# Tuning a nanobody against UniProt P30636

The starting design is a 120-residue nanobody that cannot be placed with confidence on its target, the protein with UniProt accession P30636.

Target sequence: MSKKLKPFEILEDSCASVCIWLNGEPTAISNRAENLWNKAKYRVATDGAVNEILKRKSFVEWPHIICGDFDSINKQIDTKNAKVVHLPDQDYTDLSKSVQWCLEQKTLTSWEFENIVVLGGLNGRFDHTMSTLSSLIRFVDSQTPVIVLDSRNLVLAVPTGDSNLDVNLEMTTKMCGIIPIVQKETIVSSIGLKYEMENLALEFGKLISTSNEVTTSQVFLKSSSSLIFSIELENWVYKLDSL

Starting nanobody: EVQLVESGGGLVQPGRSLTLSCAASGFTFSSYYYGWYRQAPGKQRELVAAIYSGGKLYADSVKGRFTISRDNAKNSIYLQMNSLRPEDTALYYCATYTRGEWSESGYDYWGQGTQVTVSS

Here is the predicted structure of the unmutated complex.
Amino acid sequence: MSKKLKPFEILEDSCASVCIWLNGEPTAISNRAENLWNKAKYRVATDGAVNEILKRKSFVEWPHIICGDFDSINKQIDTKNAKVVHLPDQDYTDLSKSVQWCLEQKTLTSWEFENIVVLGGLNGRFDHTMSTLSSLIRFVDSQTPVIVLDSRNLVLAVPTGDSNLDVNLEMTTKMCGIIPIVQKETIVSSIGLKYEMENLALEFGKLISTSNEVTTSQVFLKSSSSLIFSIELENWVYKLDSL
Amino acid sequence: EVQLVESGGGLVQPGRSLTLSCAASGFTFSSYYYGWYRQAPGKQRELVAAIYSGGKLYADSVKGRFTISRDNAKNSIYLQMNSLRPEDTALYYCATYTRGEWSESGYDYWGQGTQVTVSS
Repeated sequence: MSKKLKPFEILEDSCASVCIWLNGEPTAISNRAENLWNKAKYRVATDGAVNEILKRKSFVEWPHIICGDFDSINKQIDTKNAKVVHLPDQDYTDLSKSVQWCLEQKTLTSWEFENIVVLGGLNGRFDHTMSTLSSLIRFVDSQTPVIVLDSRNLVLAVPTGDSNLDVNLEMTTKMCGIIPIVQKETIVSSIGLKYEMENLALEFGKLISTSNEVTTSQVFLKSSSSLIFSIELENWVYKLDSL
Repeated sequence: EVQLVESGGGLVQPGRSLTLSCAASGFTFSSYYYGWYRQAPGKQRELVAAIYSGGKLYADSVKGRFTISRDNAKNSIYLQMNSLRPEDTALYYCATYTRGEWSESGYDYWGQGTQVTVSS
């Protein structure tokens, strides 16, 4: 059965999303990310993100939820009117715990949303970036898509089997990568890429697809394992200036 | 010593077909990544098609018109080019990667090239 993936819906005005501000890396947050945060139906900040949100208080809305383990004295956080959620499990990352909690709100409360958008997690410490990718794979089969975004990148996991990926060609440079990060050989076929694959074996440490390009607004991927798909976002400021 | 020798290029009219051949020698043929590349005048060399362990990769500009294949018994790689267009005019190279982990920039061996010209 084919999965429909619509990762650019998070950039549409009518999309109901949860937005998670994962951590406070200041160079990861763009005007696009700030707008996504402000328009989100539910705003969830991890405790590590609160100081960066405070620095940007003239530009970004306060979180609805502040979550984290809160066991450390360095977590004397002024939460104001945000609901505080204690997520103490040390066996899971902040991202995995935050996503899981949000998904549970669909069944435990009246939360209604179509996507989870994560800000942060692609910059700063590199091991945190790897952890972000691990969490994307962990949630690849969720009914609610999880999408990570920074100033230049939109990143999601693609499940095993057949997937149809909707791409808004106006919002991207079209440069993309298909990364076989699961620790086994991944056989891929595709339609809608500059370099199309027919049962091509990809494997981290052997062959990966970087510097590929989407050529259509509908990209088909067939994969024997979960993949990371990354696509570079268009920067309208540079595009208007670089004629 | 490792050698790749292309053949089958020529002058053809638009809409016609050609088959390029690449004869490989000097190594174990079935274990390697093989690619067809082309370079048109004034342009950078670009990957056209590749084959590895039964899997294939095609540039979208040639998908459905070109087919890569190999014959292990003859140590040969082929590019069947159908419905040729003037923009397919280029020098076509066969290349292989035989060392360690694959690198997009580090093909080990290249043929001399065979010219394909599509014009009325």

All structures here, and all gains, losses and ties in binding, are computed rather than measured. Numbering runs sequentially along each chain, and residues belong to the nanobody unless marked as the target's. Each round modifies the template, meaning the best design so far.

## Round 1: Leu57Phe

The Leu57Phe variant shows reduced predicted binding. An aromatic ring replaces a branched side chain in CDR2, but neither version docks reliably, so contacts cannot explain the decline. The starting design remains the template.

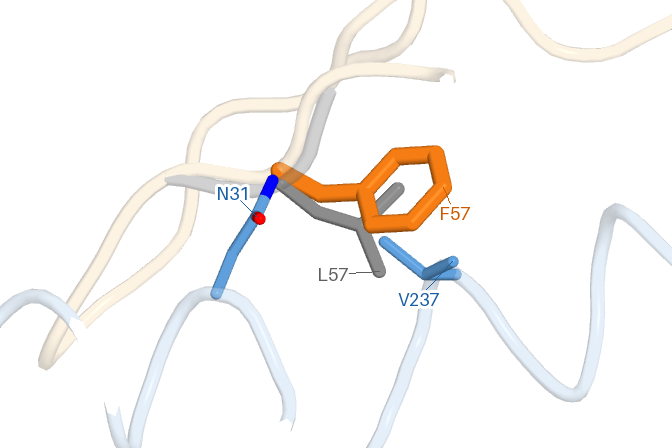
Leu57Phe near target Asn31 and Val237, with the old binder laid onto the new pose, the old side chain gray, the new one orange and target residues blue. Only one of the repeated predictions is pictured each time, with dashes for its possible hydrogen bonds; a bond that most other predictions lack is treated as absent in the text.

## Round 2: Glu101Ile + Ser103Val

With Glu101Ile + Ser103Val, the modelled nanobody plausibly binds worse. Making these CDR3 positions hydrophobic leaves its placement uncertain, and both substitutions are dropped.

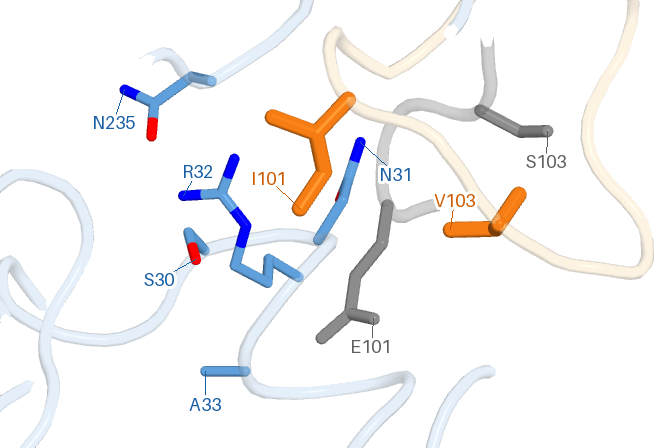
Glu101Ile + Ser103Val near target Ser30, Asn31, Arg32, Ala33 and Asn235, with the old binder overlaid on the new pose.

## Round 3: Ala59Val

Ala59Val is predicted to make the nanobody a far stronger binder. A well-defined pose emerges, with Val59 of CDR2 resting against target Lys194 and Tyr195, where a loop enters a strand. Valine's extra methyl groups may suit the tyrosine ring and the lysine's hydrocarbon stem. This becomes the template.

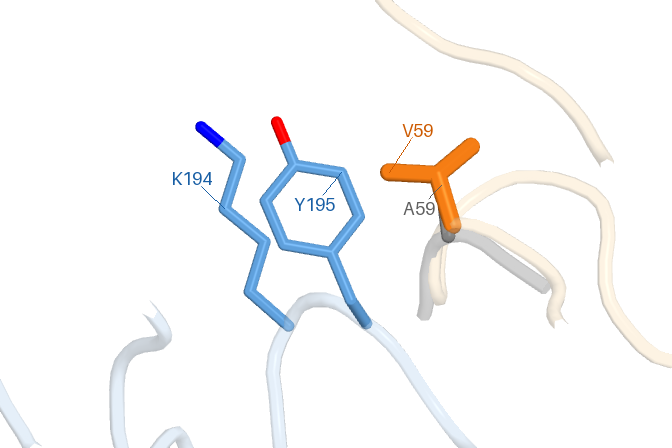
Ala59Val with target Lys194 and Tyr195.

## Round 4: Glu101Thr

With Glu101Thr, predicted affinity stays about where it was. Glutamate grazes target Lys206 and Leu207, whereas threonine leans on target Ile208. This looks like an even trade along one strand, and it is not adopted.

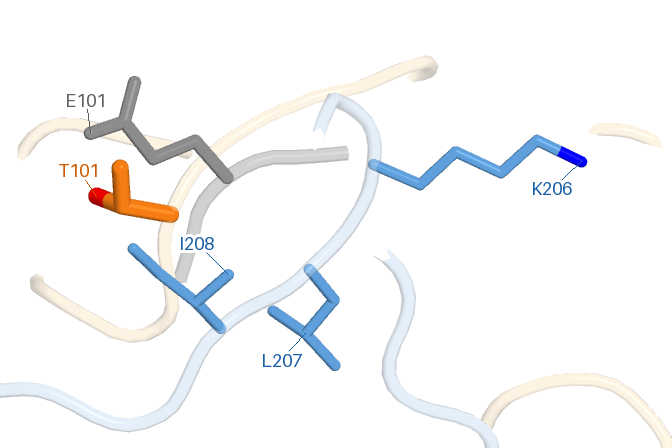
Glu101Thr with target Lys206, Leu207 and Ile208.

## Round 5: Gly54Lys + Lys63Arg + Glu104Pro

The Gly54Lys + Lys63Arg + Glu104Pro variant shows weaker computed binding. Position 54 finds no lasting partner before or after. Framework Arg63 keeps lysine's salt bridges to target Glu196 and Glu198 and adds a hydrogen bond to the backbone of target Ser190. Pro104 lies against target Tyr195 and Ser211, where glutamate only brushed target Tyr195 and Thr210.

These added contacts do not explain the loss, although proline might constrain CDR3 unfavorably. The template stands.

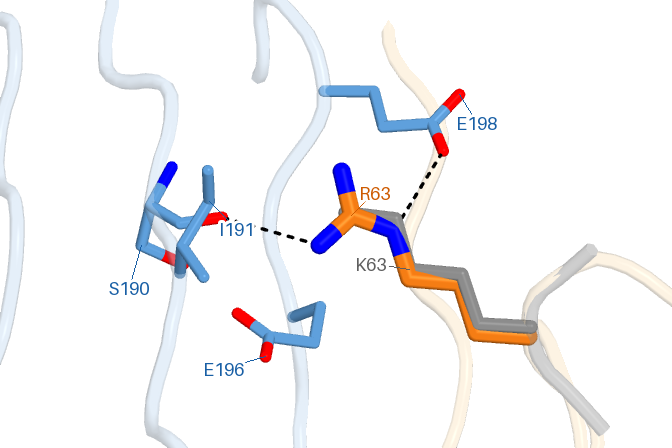
Lys63Arg with target Ser190, Ile191, Glu196 and Glu198.

## Round 6: Ser103Val + Glu104Ser

With Ser103Val + Glu104Ser in place, the nanobody is expected to bind worse. Val103 newly skims target Leu207, while Ser104 retains only a faint contact with target Tyr195. Lys63 and Glu101 gain hydrogen bonds to the target backbone, but Tyr33 leaves target Leu207 and Val59 leaves target Lys194 and Tyr195. The lost packing may outweigh the new bonds, and the pair is set aside.

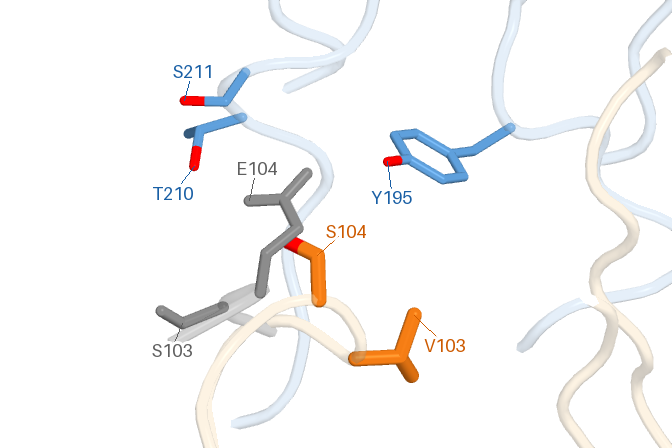
Ser103Val + Glu104Ser with target Tyr195, Thr210 and Ser211.

## Round 7: Gly54Lys + Lys63Arg + Thr96Arg + Glu104Ser

Gly54Lys + Lys63Arg + Thr96Arg + Glu104Ser is predicted to strengthen binding. Where glycine had no stable partner, Lys54 now forms a salt bridge with target Glu185 and a backbone hydrogen bond with target Ala201, lying against both. Arg63 keeps the bridge to target Glu196 but loses that to target Glu198. Arg96 and Ser104 hold no lasting contact. Tyr52 settles onto target Leu200 and Leu207 as Tyr33 leaves the latter.

Lys54 and Arg63 also appeared in round 5, so any benefit from them seems to depend on position 96, 104 or both. The whole set enters the template.

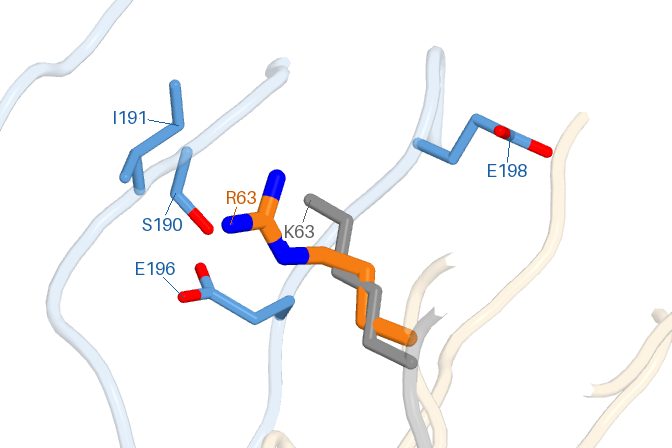
Lys63Arg with target Ser190, Ile191, Glu196 and Glu198.

## Round 8: Lys56Tyr

With Lys56Tyr, computed affinity holds roughly level. Either residue pairs its backbone with that of target Glu198, which may explain the tolerance. The ring adds packing there, Arg63 regains its bridge to that glutamate, and Gly100 bonds to the backbone of target Ile208, all without clear benefit. Lys56 stays.

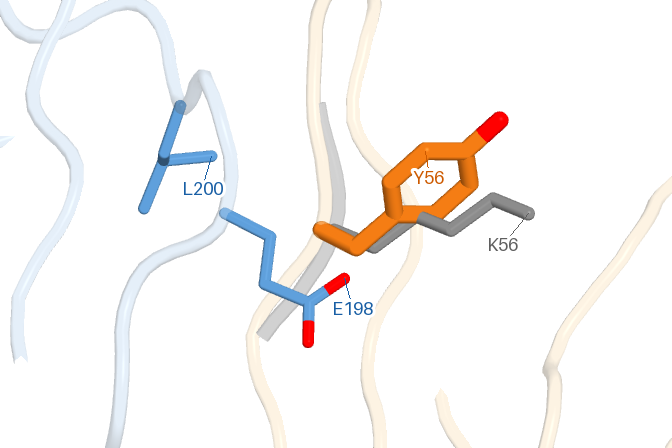
Lys56Tyr with target Glu198 and Leu200.

## Round 9: Tyr107Phe

The Tyr107Phe variant shows essentially unchanged predicted binding. With or without its hydroxyl, this CDR3 ring does not engage the target. Elsewhere, hydrogen bonds form to target Lys206 and Thr210, perhaps offsetting lost packing at target Lys194 and Ser209 and the lost Arg63 bridge to target Glu196. Tyr107 is retained.

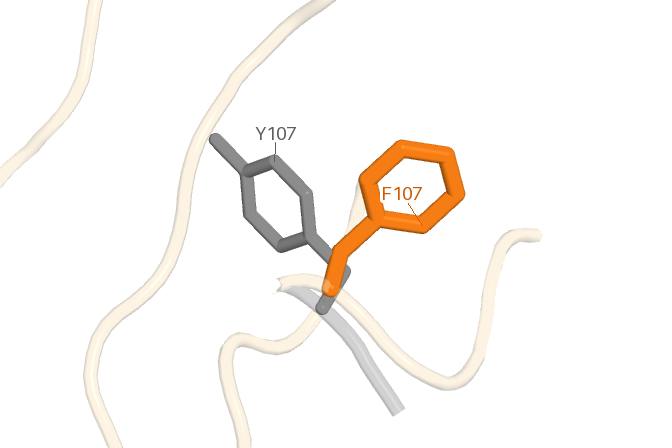
Tyr107Phe, with no target residue close enough to draw.

## Round 10: Arg99Thr + Glu101Ser

With Arg99Thr + Glu101Ser, the modelled nanobody plausibly binds slightly better. Position 99 has no persistent contact in either form, and Ser101 keeps glutamate's light touch on target Leu207 but not on target Lys206. The contacts do not account for the small gain from these shorter, neutral side chains. Both are carried forward.

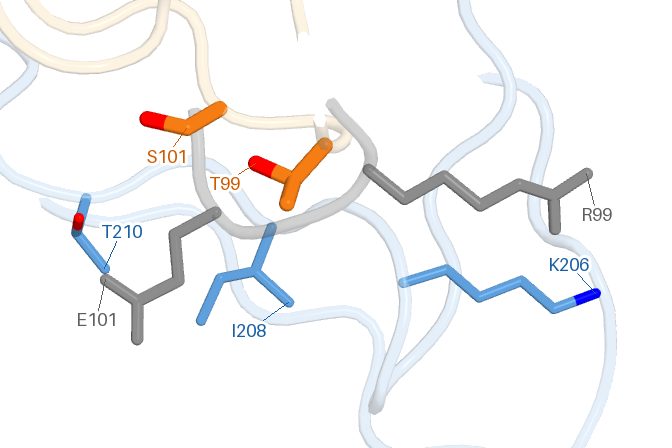
Arg99Thr + Glu101Ser with target Lys206, Ile208 and Thr210.

## Round 11: Thr98Val + Ser104Ala

Thr98Val + Ser104Ala is expected to leave binding about as strong as the template's. Both remove hydroxyls from residues that make no regular contact before or after. Arg63 bonds to the backbone of target Ser190, and Thr99 and Gly100 engage target Lys206, to little apparent effect. Neither substitution is kept.

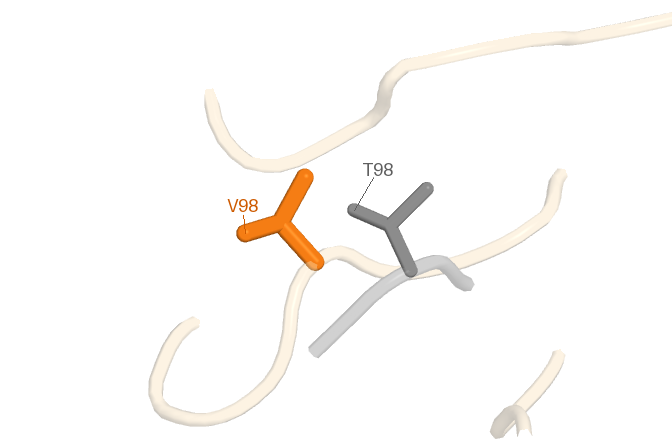
Thr98Val, with no target residue within drawing range.

## Round 12: Val59Gln

With Val59Gln, predicted affinity hardly moves. Glutamine keeps the contact with target Lys194 and gives up target Tyr195, suggesting that touching the ring from here is dispensable. The gain in round 3 may owe more to having a side chain larger than alanine. Val59 stays.

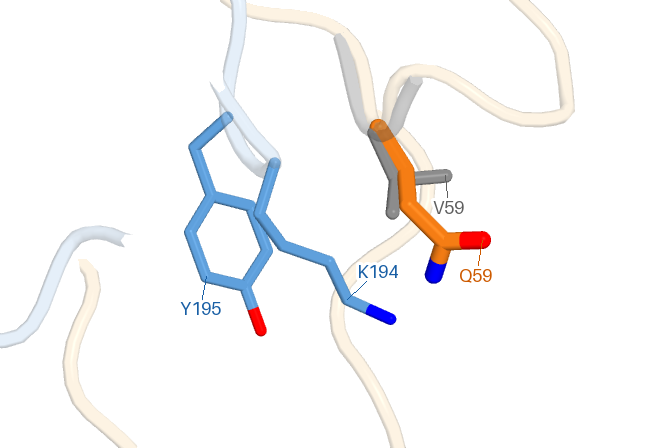
Val59Gln with target Lys194 and Tyr195.

## Round 13: Ser53Glu

The Ser53Glu variant shows about the same computed binding. Neither side chain engages the target, so the added charge probably faces solvent. Ser101 gains hydrogen bonding to target Thr210 and Trp102 reaches target Leu202, but the template is unchanged.

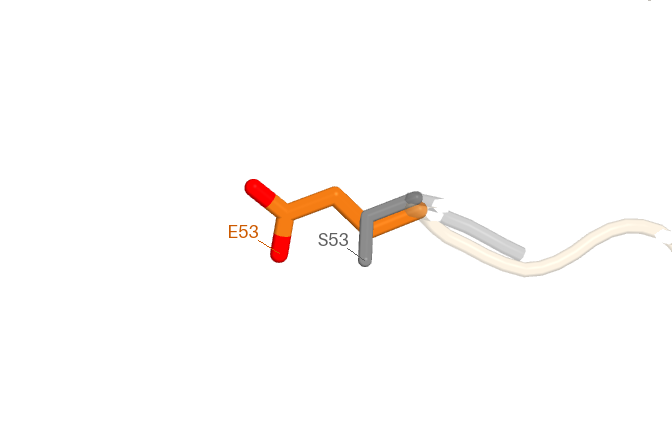
Ser53Glu, with no target residue near enough to show.

## Round 14: Ser103Val

With Ser103Val alone, the nanobody is predicted to bind better. Serine had no stable contact, whereas valine sits against target Tyr195, a natural partner for a nonpolar side chain. Val59 releases that ring, Leu57 meets target Met197, and Trp102 hydrogen-bonds to the backbone of target Thr210.

Val103 belonged to losing pairs in rounds 2 and 6, so its value probably depends on surroundings that let it reach the ring. It joins the template.

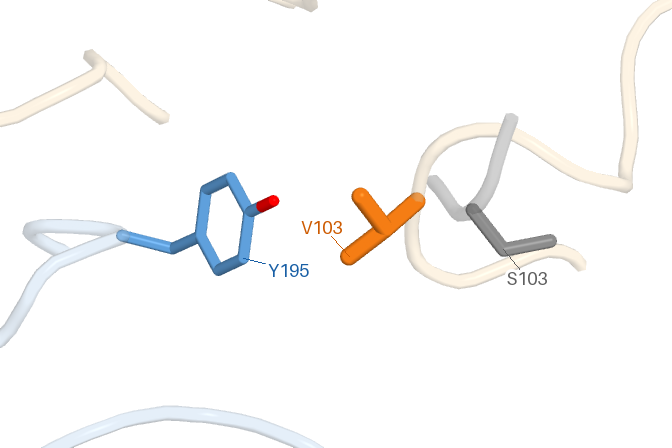
Ser103Val with target Tyr195.

## Round 15: Ser53Glu + Thr99Leu + Tyr107Phe

Ser53Glu + Thr99Leu + Tyr107Phe yields a binder of similar expected strength. None of these positions holds onto the target in either version, and Leu57 slips away from target Met197 without evident cost. The set is not adopted.

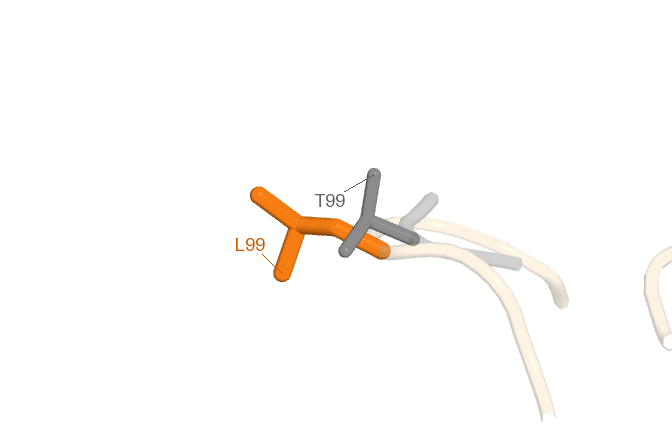
Thr99Leu, with no target residue close enough to draw.

## Round 16: Tyr52Met

With Tyr52Met, predicted affinity falls sharply. Tyrosine spans target Leu200 and Leu207, while methionine reaches only the former. Leu57 loses target Met197, and Trp102 loses both its packing against target Ile208 and its hydrogen bond to target Thr210. Arg63 does gain contact with target Ile191. The broad, rigid ring may brace this hydrophobic patch in a way that flexible methionine cannot. Tyr52 stays.

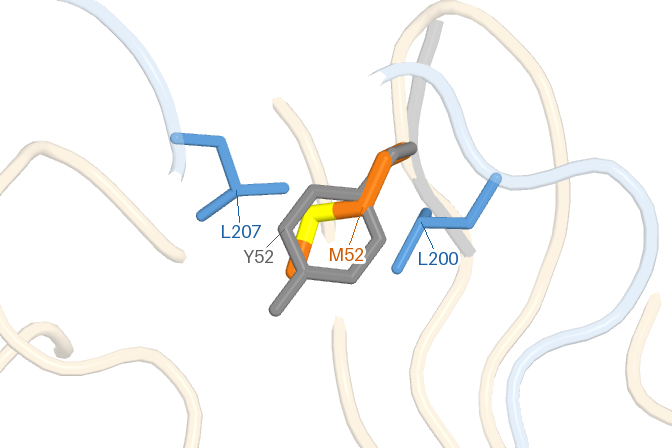
Tyr52Met with target Leu200 and Leu207.

## Round 17: Ser53Glu + Tyr107Phe

The Ser53Glu + Tyr107Phe variant shows little change in predicted binding. Both positions remain without lasting target contacts, as when they were changed separately, and the template is retained.

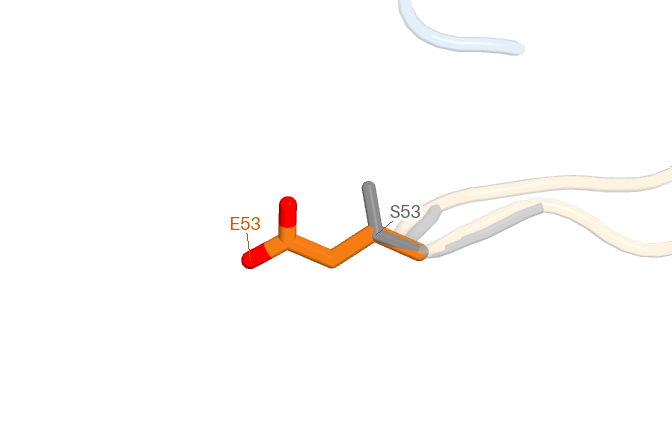
Ser53Glu, with no target residue within drawing range.

## The final design

The best design comes from round 14 and carries Gly54Lys + Ala59Val + Lys63Arg + Thr96Arg + Arg99Thr + Glu101Ser + Ser103Val + Glu104Ser. It has a confidently modelled interface and is predicted to bind far better than the start.

Final nanobody: EVQLVESGGGLVQPGRSLTLSCAASGFTFSSYYYGWYRQAPGKQRELVAAIYSKGKLYVDSVRGRFTISRDNAKNSIYLQMNSLRPEDTALYYCARYTTGSWVSSGYDYWGQGTQVTVSS

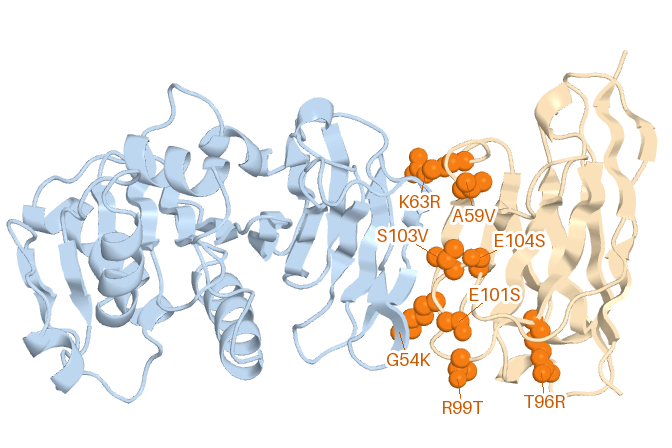
The final complex, with the target pale blue, the nanobody pale orange and side chains that differ from the start as orange spheres.

## What this target wants from a binder

The predictions favor aromatic cover for the target's hydrophobic strands. Tyr52 spans target Leu200 and Leu207, while Trp102, never substituted here, covers target Met197, Leu200 and Leu207 through Thr210. Nonpolar Leu47, Leu57 and Val103 gather around target Tyr195. Position 59 does much better with valine than alanine and also accepts glutamine.

Backbone hydrogen bonds align Lys56, Tyr58 and Asp60 with target Glu198, Glu196 and Lys194, respectively. Positive side chains suit the nearby acids, with Lys54 bridging to target Glu185 and Arg63 resting against target Glu196, though neither was tested alone.

The models argue against replacing Tyr52 with methionine and, less conclusively, against proline at 104. They offer little reward for the substitutions tried at 53, 98 and 107, and they suggest that an extra contact should always be weighed against what shifts elsewhere in the interface.